# Refining an antibody against a helix-turn-helix protein

The target is a helix-turn-helix domain protein from Bacteroidota, and the sequence used here may be just one domain of it. The site of interest spans two helical stretches and their neighbouring loops.

Target sequence: MLFNLIGKSMAKREKVNLNRLRIVLAEKNKTNRWLAEQLGVTEGTVSKWATNTHQPTLETLYQISVLFKIDIHDLIESTLPKK

Starting antibody Fv: VH: QVQLVQSGAEVKKPGSSVKVSCKASGGSIVIYANSWVRQAPGQGLEWMGWIILLLGKTNYAQKFQGRVIITADESSNTAYMELNSLKSEDTAVYYCAKAVLLFPPGVPGYRITGINIWGQGTMVTVSS VL: DIVLTQTPLSLPVSLGDQASISCRSSQSLLGSDGDTYLHWYLQKPGQSPKLLIYKASNRYSGVPDRFSGSGSGTDFTLKISRVEAEDLGVYFCSQTLNPERMTFGAGTKLELK

Antibody residues carry H: for the heavy chain or L: for the light chain and are numbered sequentially along each. Target residues have no prefix. All structures and binding effects here come from computation, not measurement. Each design is made from the baseline, the best design so far.

## The heavy-chain loops

Design 1 combines H:tyrosine 32 to arginine, H:leucine 54 to isoleucine and H:leucine 101 to proline, in CDR-H1, CDR-H2 and CDR-H3 respectively. When these enter the starting antibody, predicted binding holds steady. Neither version can be placed reliably on the target, so contacts offer no explanation. The start remains the baseline.

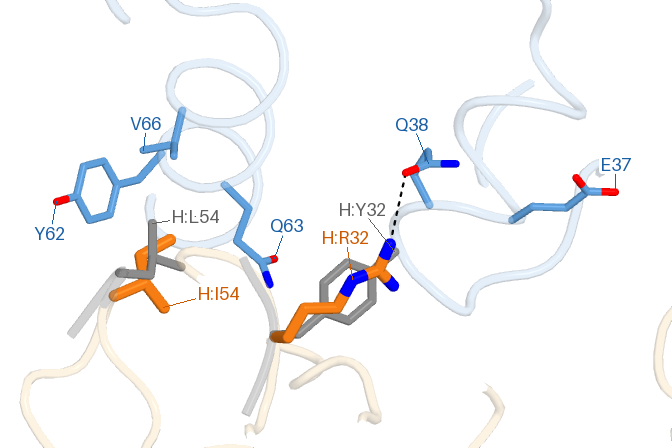
H:leucine 54 to isoleucine and H:tyrosine 32 to arginine, old side chains gray and new orange, with target Glu37, Gln38, Tyr62, Gln63 and Val66 in blue. In every panel, a dashed line is a polar contact in that particular model; some don't hold up in repeat predictions, and the text doesn't count them.

For design 2, H:leucine 54 to proline, we'd expect weaker binding than the baseline's. Proline restricts the backbone and lacks an amide hydrogen, which may not suit CDR-H2, though the placement is still uncertain. Leucine stays.

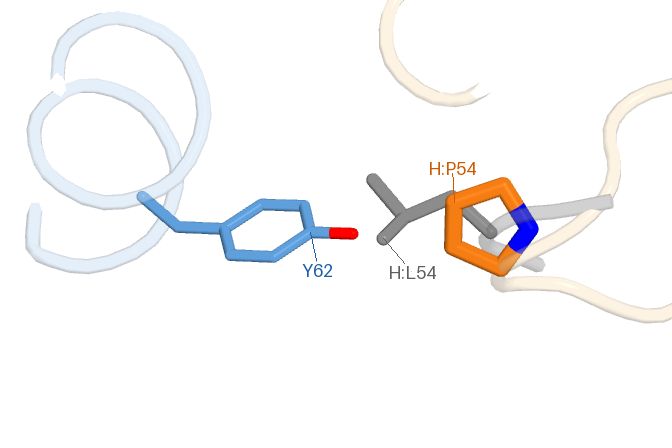
H:leucine 54 to proline with target Tyr62, the old binder laid onto the new pose.

Design 3 makes H:glycine 26 to aspartate, H:tyrosine 32 to phenylalanine and H:valine 100 to isoleucine. In the model, it seems to bind more strongly than the baseline, and a credible pose emerges. H:Ile100 rests against Leu39 and Gly40, while in CDR-H1, H:Asp26 grazes Lys69 and H:Phe32 brushes Gln38 and Leu67. Isoleucine's extra carbon may fill space beside Gly40, which has no side chain, but no replacement can be credited alone. This becomes the baseline.

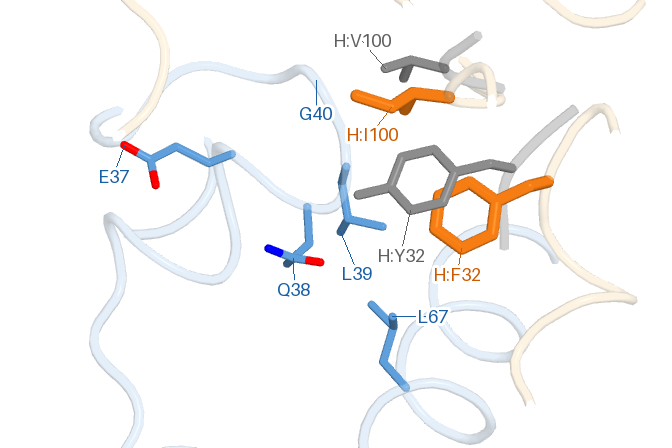
H:valine 100 to isoleucine and H:tyrosine 32 to phenylalanine, with target Glu37, Gln38, Leu39, Gly40 and Leu67.

## The helical face and adjoining loops

In design 4, H:isoleucine 31 to valine, H:isoleucine 100 to valine and H:valine 107 to serine leave the predicted hold far looser. In the baseline, H:Ile31 of CDR-H1 nestles among Tyr62, Gln63, Val66 and Leu67, whereas H:Val107 of CDR-H3 makes no lasting contact. Shortening both isoleucines plausibly removes hydrophobic packing. The variant has no dependable pose and is dropped.

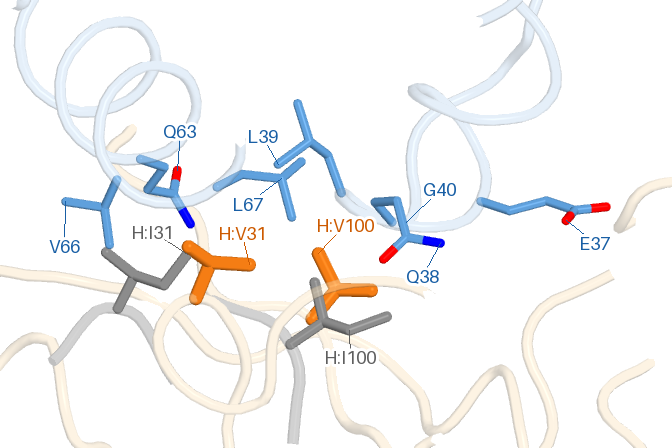
H:isoleucine 31 to valine and H:isoleucine 100 to valine, with target Glu37 through Gly40, Gln63, Val66 and Leu67.

When design 5 introduces H:phenylalanine 103 to tyrosine, L:tyrosine 54 to phenylalanine and L:serine 61 to arginine, predicted binding declines. Beforehand, H:Phe103 of CDR-H3 lies against Glu59 and Gln63, its backbone hydrogen-bonded to Thr57. Framework residue L:Tyr54 covers Gly40 and hydrogen-bonds to the Val41 backbone, and L:Ser61 of CDR-L2 bonds to Glu37 through both backbone and side chain. Losing the light-chain hydroxyls may matter, but the new pose is too uncertain to tell. The baseline stands.

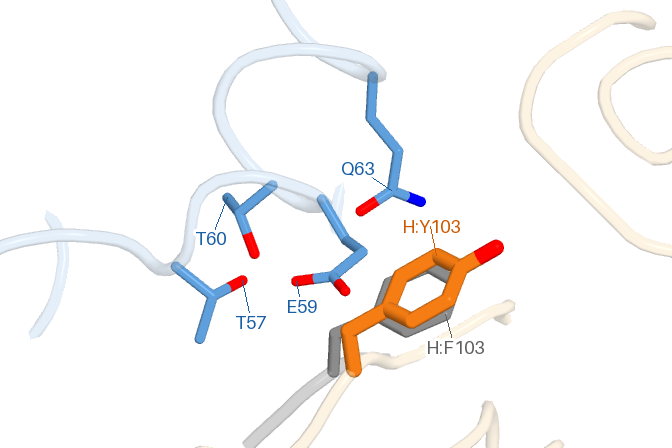
H:phenylalanine 103 to tyrosine, with target Thr57, Glu59, Thr60 and Gln63.

For design 6, with H:serine 28 to aspartate, H:isoleucine 31 to valine and H:isoleucine 100 to valine, we'd expect much weaker binding. H:Ser28 of CDR-H1 only skims Val66 in the baseline, so suspicion again falls on the shortened isoleucines. No clear pose remains, and nothing is kept.

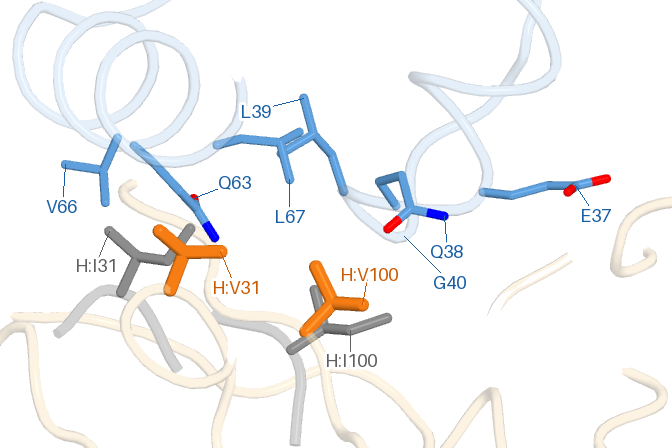
H:isoleucine 31 to valine and H:isoleucine 100 to valine, beside target Glu37 through Gly40, Gln63, Val66 and Leu67.

Design 7 carries H:isoleucine 31 to valine, H:valine 107 to serine and, in CDR-L1, L:threonine 36 to serine. It seems from the prediction to bind less strongly, and is set aside with its pose unresolved. Of the replaced residues, only H:Ile31 steadily touches the target. The loss is smaller than in designs 4 and 6, which also shorten H:Ile100, suggesting that both isoleucines contribute.

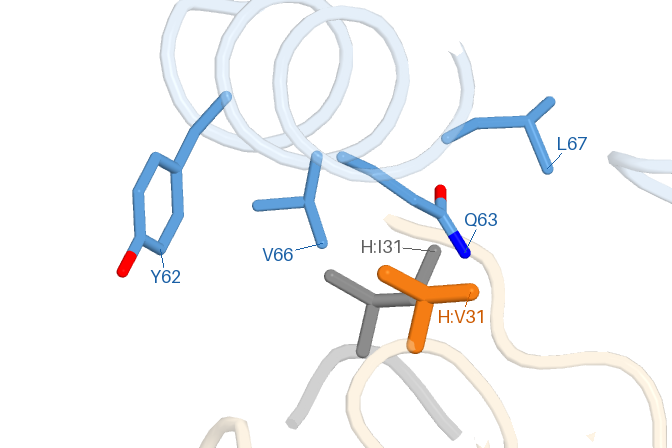
H:isoleucine 31 to valine, with target Tyr62, Gln63, Val66 and Leu67.

## The base of CDR-H3 and the light chain

In design 8, H:glycine 114 to alanine, H:asparagine 116 to aspartate and L:threonine 36 to asparagine leave the modelled hold far tighter. Their own contacts do not explain this. H:114 and L:36 lack steady contact before and after, and H:116 merely trades a glancing touch on Gln38 for similar ones on Glu37 and Gly40.

The pose shifts, however. The backbones of H:Asp26 and H:Ile31 gain hydrogen bonds to Gln38 and Gln63 respectively, and H:Val30 settles against Val66. Packing is lost between H:Ile31 and Tyr62, H:Ile100 and Leu39, and L:Tyr54 and Gly40. The replacements may act indirectly, through loop shape. All three enter the baseline.

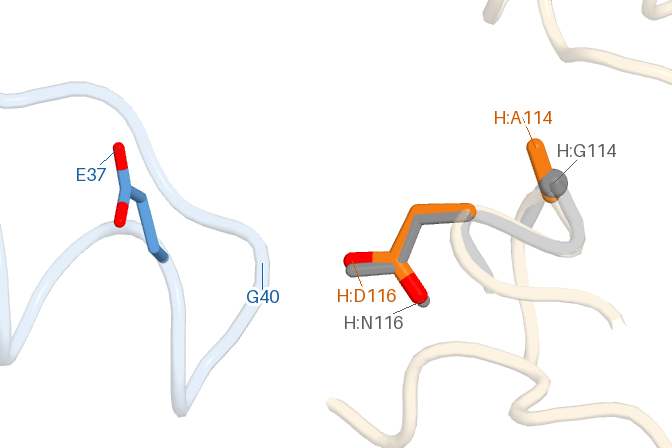
H:asparagine 116 to aspartate and H:glycine 114 to alanine with target Glu37 and Gly40, the old binder laid onto the new pose.

When design 9 introduces L:tyrosine 54 to asparagine alone, predicted binding improves. In the shifted pose the tyrosine only grazes Thr42, and asparagine makes no persistent contact, so no new interaction explains the gain. Perhaps a small polar residue suits this edge once the ring has left Gly40. This is the new baseline.

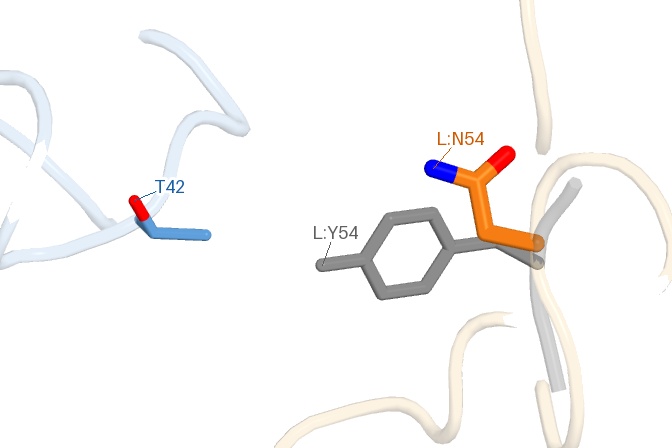
L:tyrosine 54 to asparagine, with target Thr42.

## Around target Gln38 and Gln63

For design 10, with H:serine 28 to tyrosine, H:isoleucine 100 to phenylalanine and H:phenylalanine 103 to tyrosine, we'd expect far weaker binding. Where serine only brushes Gln38 and Leu67, H:Tyr28 lies against Val66, Leu67 and Lys69. H:Phe100 reaches beyond Gly40 to Gln38 and Leu39, and H:Tyr103 keeps the old contacts. Yet the hydrogen bonds from H:Asp26 to Trp34 and from H:Lys98 to the Gln38 backbone disappear. Added bulk may pry these polar partners apart, and the baseline stays.

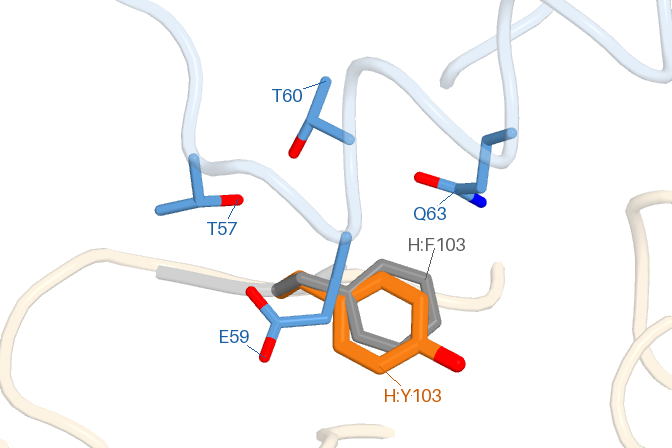
H:phenylalanine 103 to tyrosine, beside target Thr57, Glu59, Thr60 and Gln63.

Design 11 makes H:aspartate 26 to serine, H:isoleucine 31 to glutamate and H:proline 104 to isoleucine. As modelled, it seems to bind much less strongly, and is discarded without a trustworthy pose. Glutamate would put a charge against hydrophobic Val66 and Leu67, and serine may fall short of Trp34. H:Pro104 only skims Thr57 but could help shape CDR-H3.

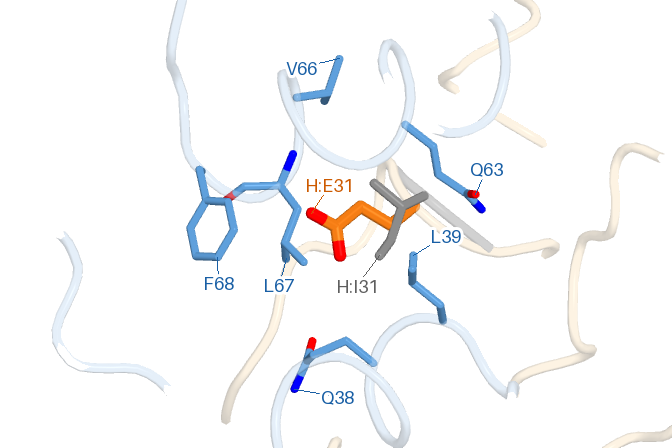
H:isoleucine 31 to glutamate with target Gln38, Leu39, Gln63, Val66, Leu67 and Phe68, the variant laid onto the earlier pose.

In design 12, H:valine 30 to isoleucine, H:leucine 54 to methionine and H:aspartate 116 to tyrosine leave the computed hold looser. The pose moves, taking H:30 from Val66 to Tyr62, while H:Tyr116 just reaches Gln38. H:Met54 still meets Tyr62 and Gln63 but lacks leucine's Val66 contact and backbone bond to Tyr62. H:Asp26 loses its bonds to Trp34 and Gln38, and H:Ile31 its packing against Gln38. A bond gained between L:Ser61 and Glu37 apparently cannot compensate, so nothing carries forward.

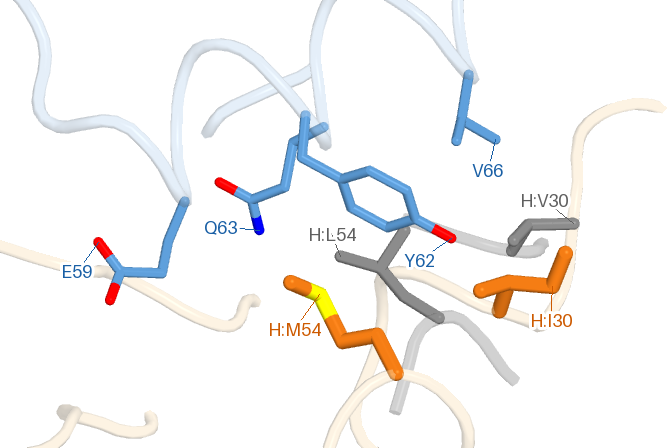
H:leucine 54 to methionine and H:valine 30 to isoleucine, with target Glu59, Tyr62, Gln63 and Val66.

When design 13 introduces H:isoleucine 52 to leucine in CDR-H2, predicted binding stays about level. Neither isomer steadily touches the target, and H:Asp26 exchanges its backbone bond to Gln38 for a side-chain one. The baseline keeps isoleucine.

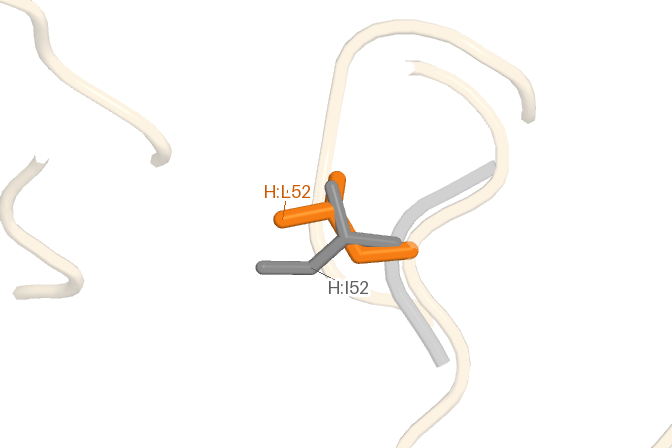
H:isoleucine 52 to leucine, with no target residue close enough to draw.

For design 14, with H:aspartate 26 to asparagine, H:leucine 101 to phenylalanine and H:leucine 102 to isoleucine, we'd expect much weaker binding. Asparagine may accept Trp34's hydrogen bond less well than aspartate. In the baseline, the H:Leu101 backbone bonds to Gln63 and H:Leu102 brushes Leu39, Gly40 and Val41, so new side-chain shapes could also unsettle CDR-H3. With no reliable pose, the cause stays open. The design is dropped.

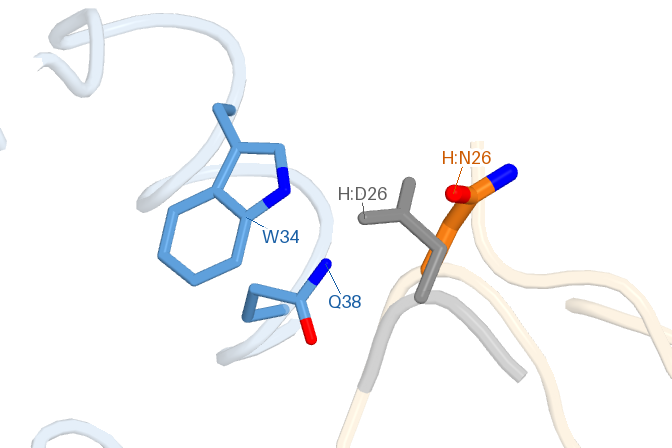
H:aspartate 26 to asparagine, with target Trp34 and Gln38.

Design 15 combines H:leucine 54 to glutamine, H:phenylalanine 103 to leucine and H:proline 104 to alanine. It seems, by prediction, to bind far less strongly, and is not kept. Glutamine brings polarity where leucine meets Tyr62 and Val66, the flat ring over Glu59 and Gln63 is gone, and alanine may loosen the loop. Any of these could contribute, but the pose is too uncertain to show which.

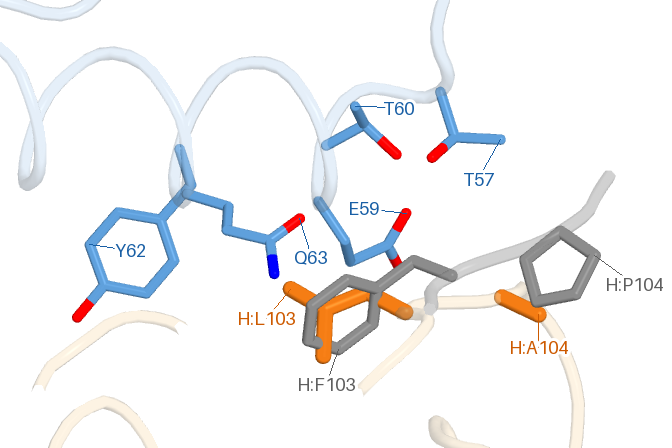
H:phenylalanine 103 to leucine and H:proline 104 to alanine with target Thr57, Glu59, Thr60, Tyr62 and Gln63, the variant laid onto the earlier pose.

## The whole interface

The best overall is design 9, which also carries the replacements of designs 3 and 8. It is predicted to bind far better than the start, and its interface is modelled with moderate confidence.

Final sequence: VH: QVQLVQSGAEVKKPGSSVKVSCKASDGSIVIFANSWVRQAPGQGLEWMGWIILLLGKTNYAQKFQGRVIITADESSNTAYMELNSLKSEDTAVYYCAKAILLFPPGVPGYRITAIDIWGQGTMVTVSS VL: DIVLTQTPLSLPVSLGDQASISCRSSQSLLGSDGDNYLHWYLQKPGQSPKLLINKASNRYSGVPDRFSGSGSGTDFTLKISRVEAEDLGVYFCSQTLNPERMTFGAGTKLELK

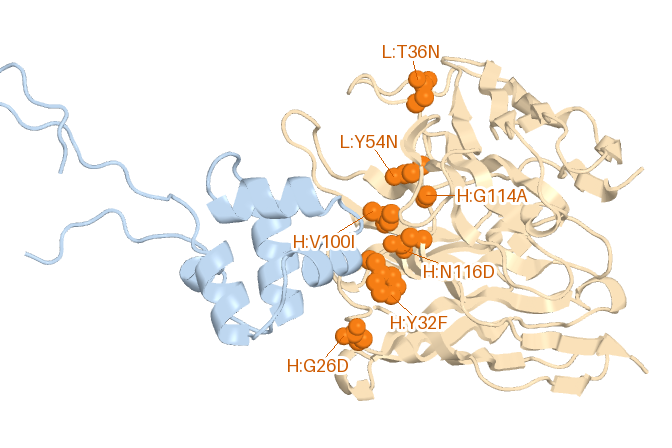
The final complex, target pale blue and binder pale orange, with side chains that differ from the start as orange spheres.

The predictions favor an interface carried by the heavy chain. Medium-sized aliphatic residues, H:Val30, H:Ile31 and H:Leu54, cover the helical face around Val66. H:Ile100 fits against Gly40, the H:Phe103 ring lies over Glu59 and Gln63, H:Pro105 meets Thr57, and framework H:Val2 meets Gln38. The polar anchors are H:Asp26, bonding to Trp34 and Gln38, and H:Lys98, bonding to the Gln38 backbone, along with loop backbones that reach Thr57, Tyr62 and Gln63. Away from the main contacts, the predictions favor asparagine at L:54 and, as a group, H:Ala114, H:Asp116 and L:Asn36.

They argue against proline at H:54 and, on the evidence of combined replacements, against shortening H:Ile31 or H:Ile100, placing charged or polar side chains against Val66, giving up H:Asp26 or H:Phe103, and adding aromatic bulk at the expense of the anchoring hydrogen bonds.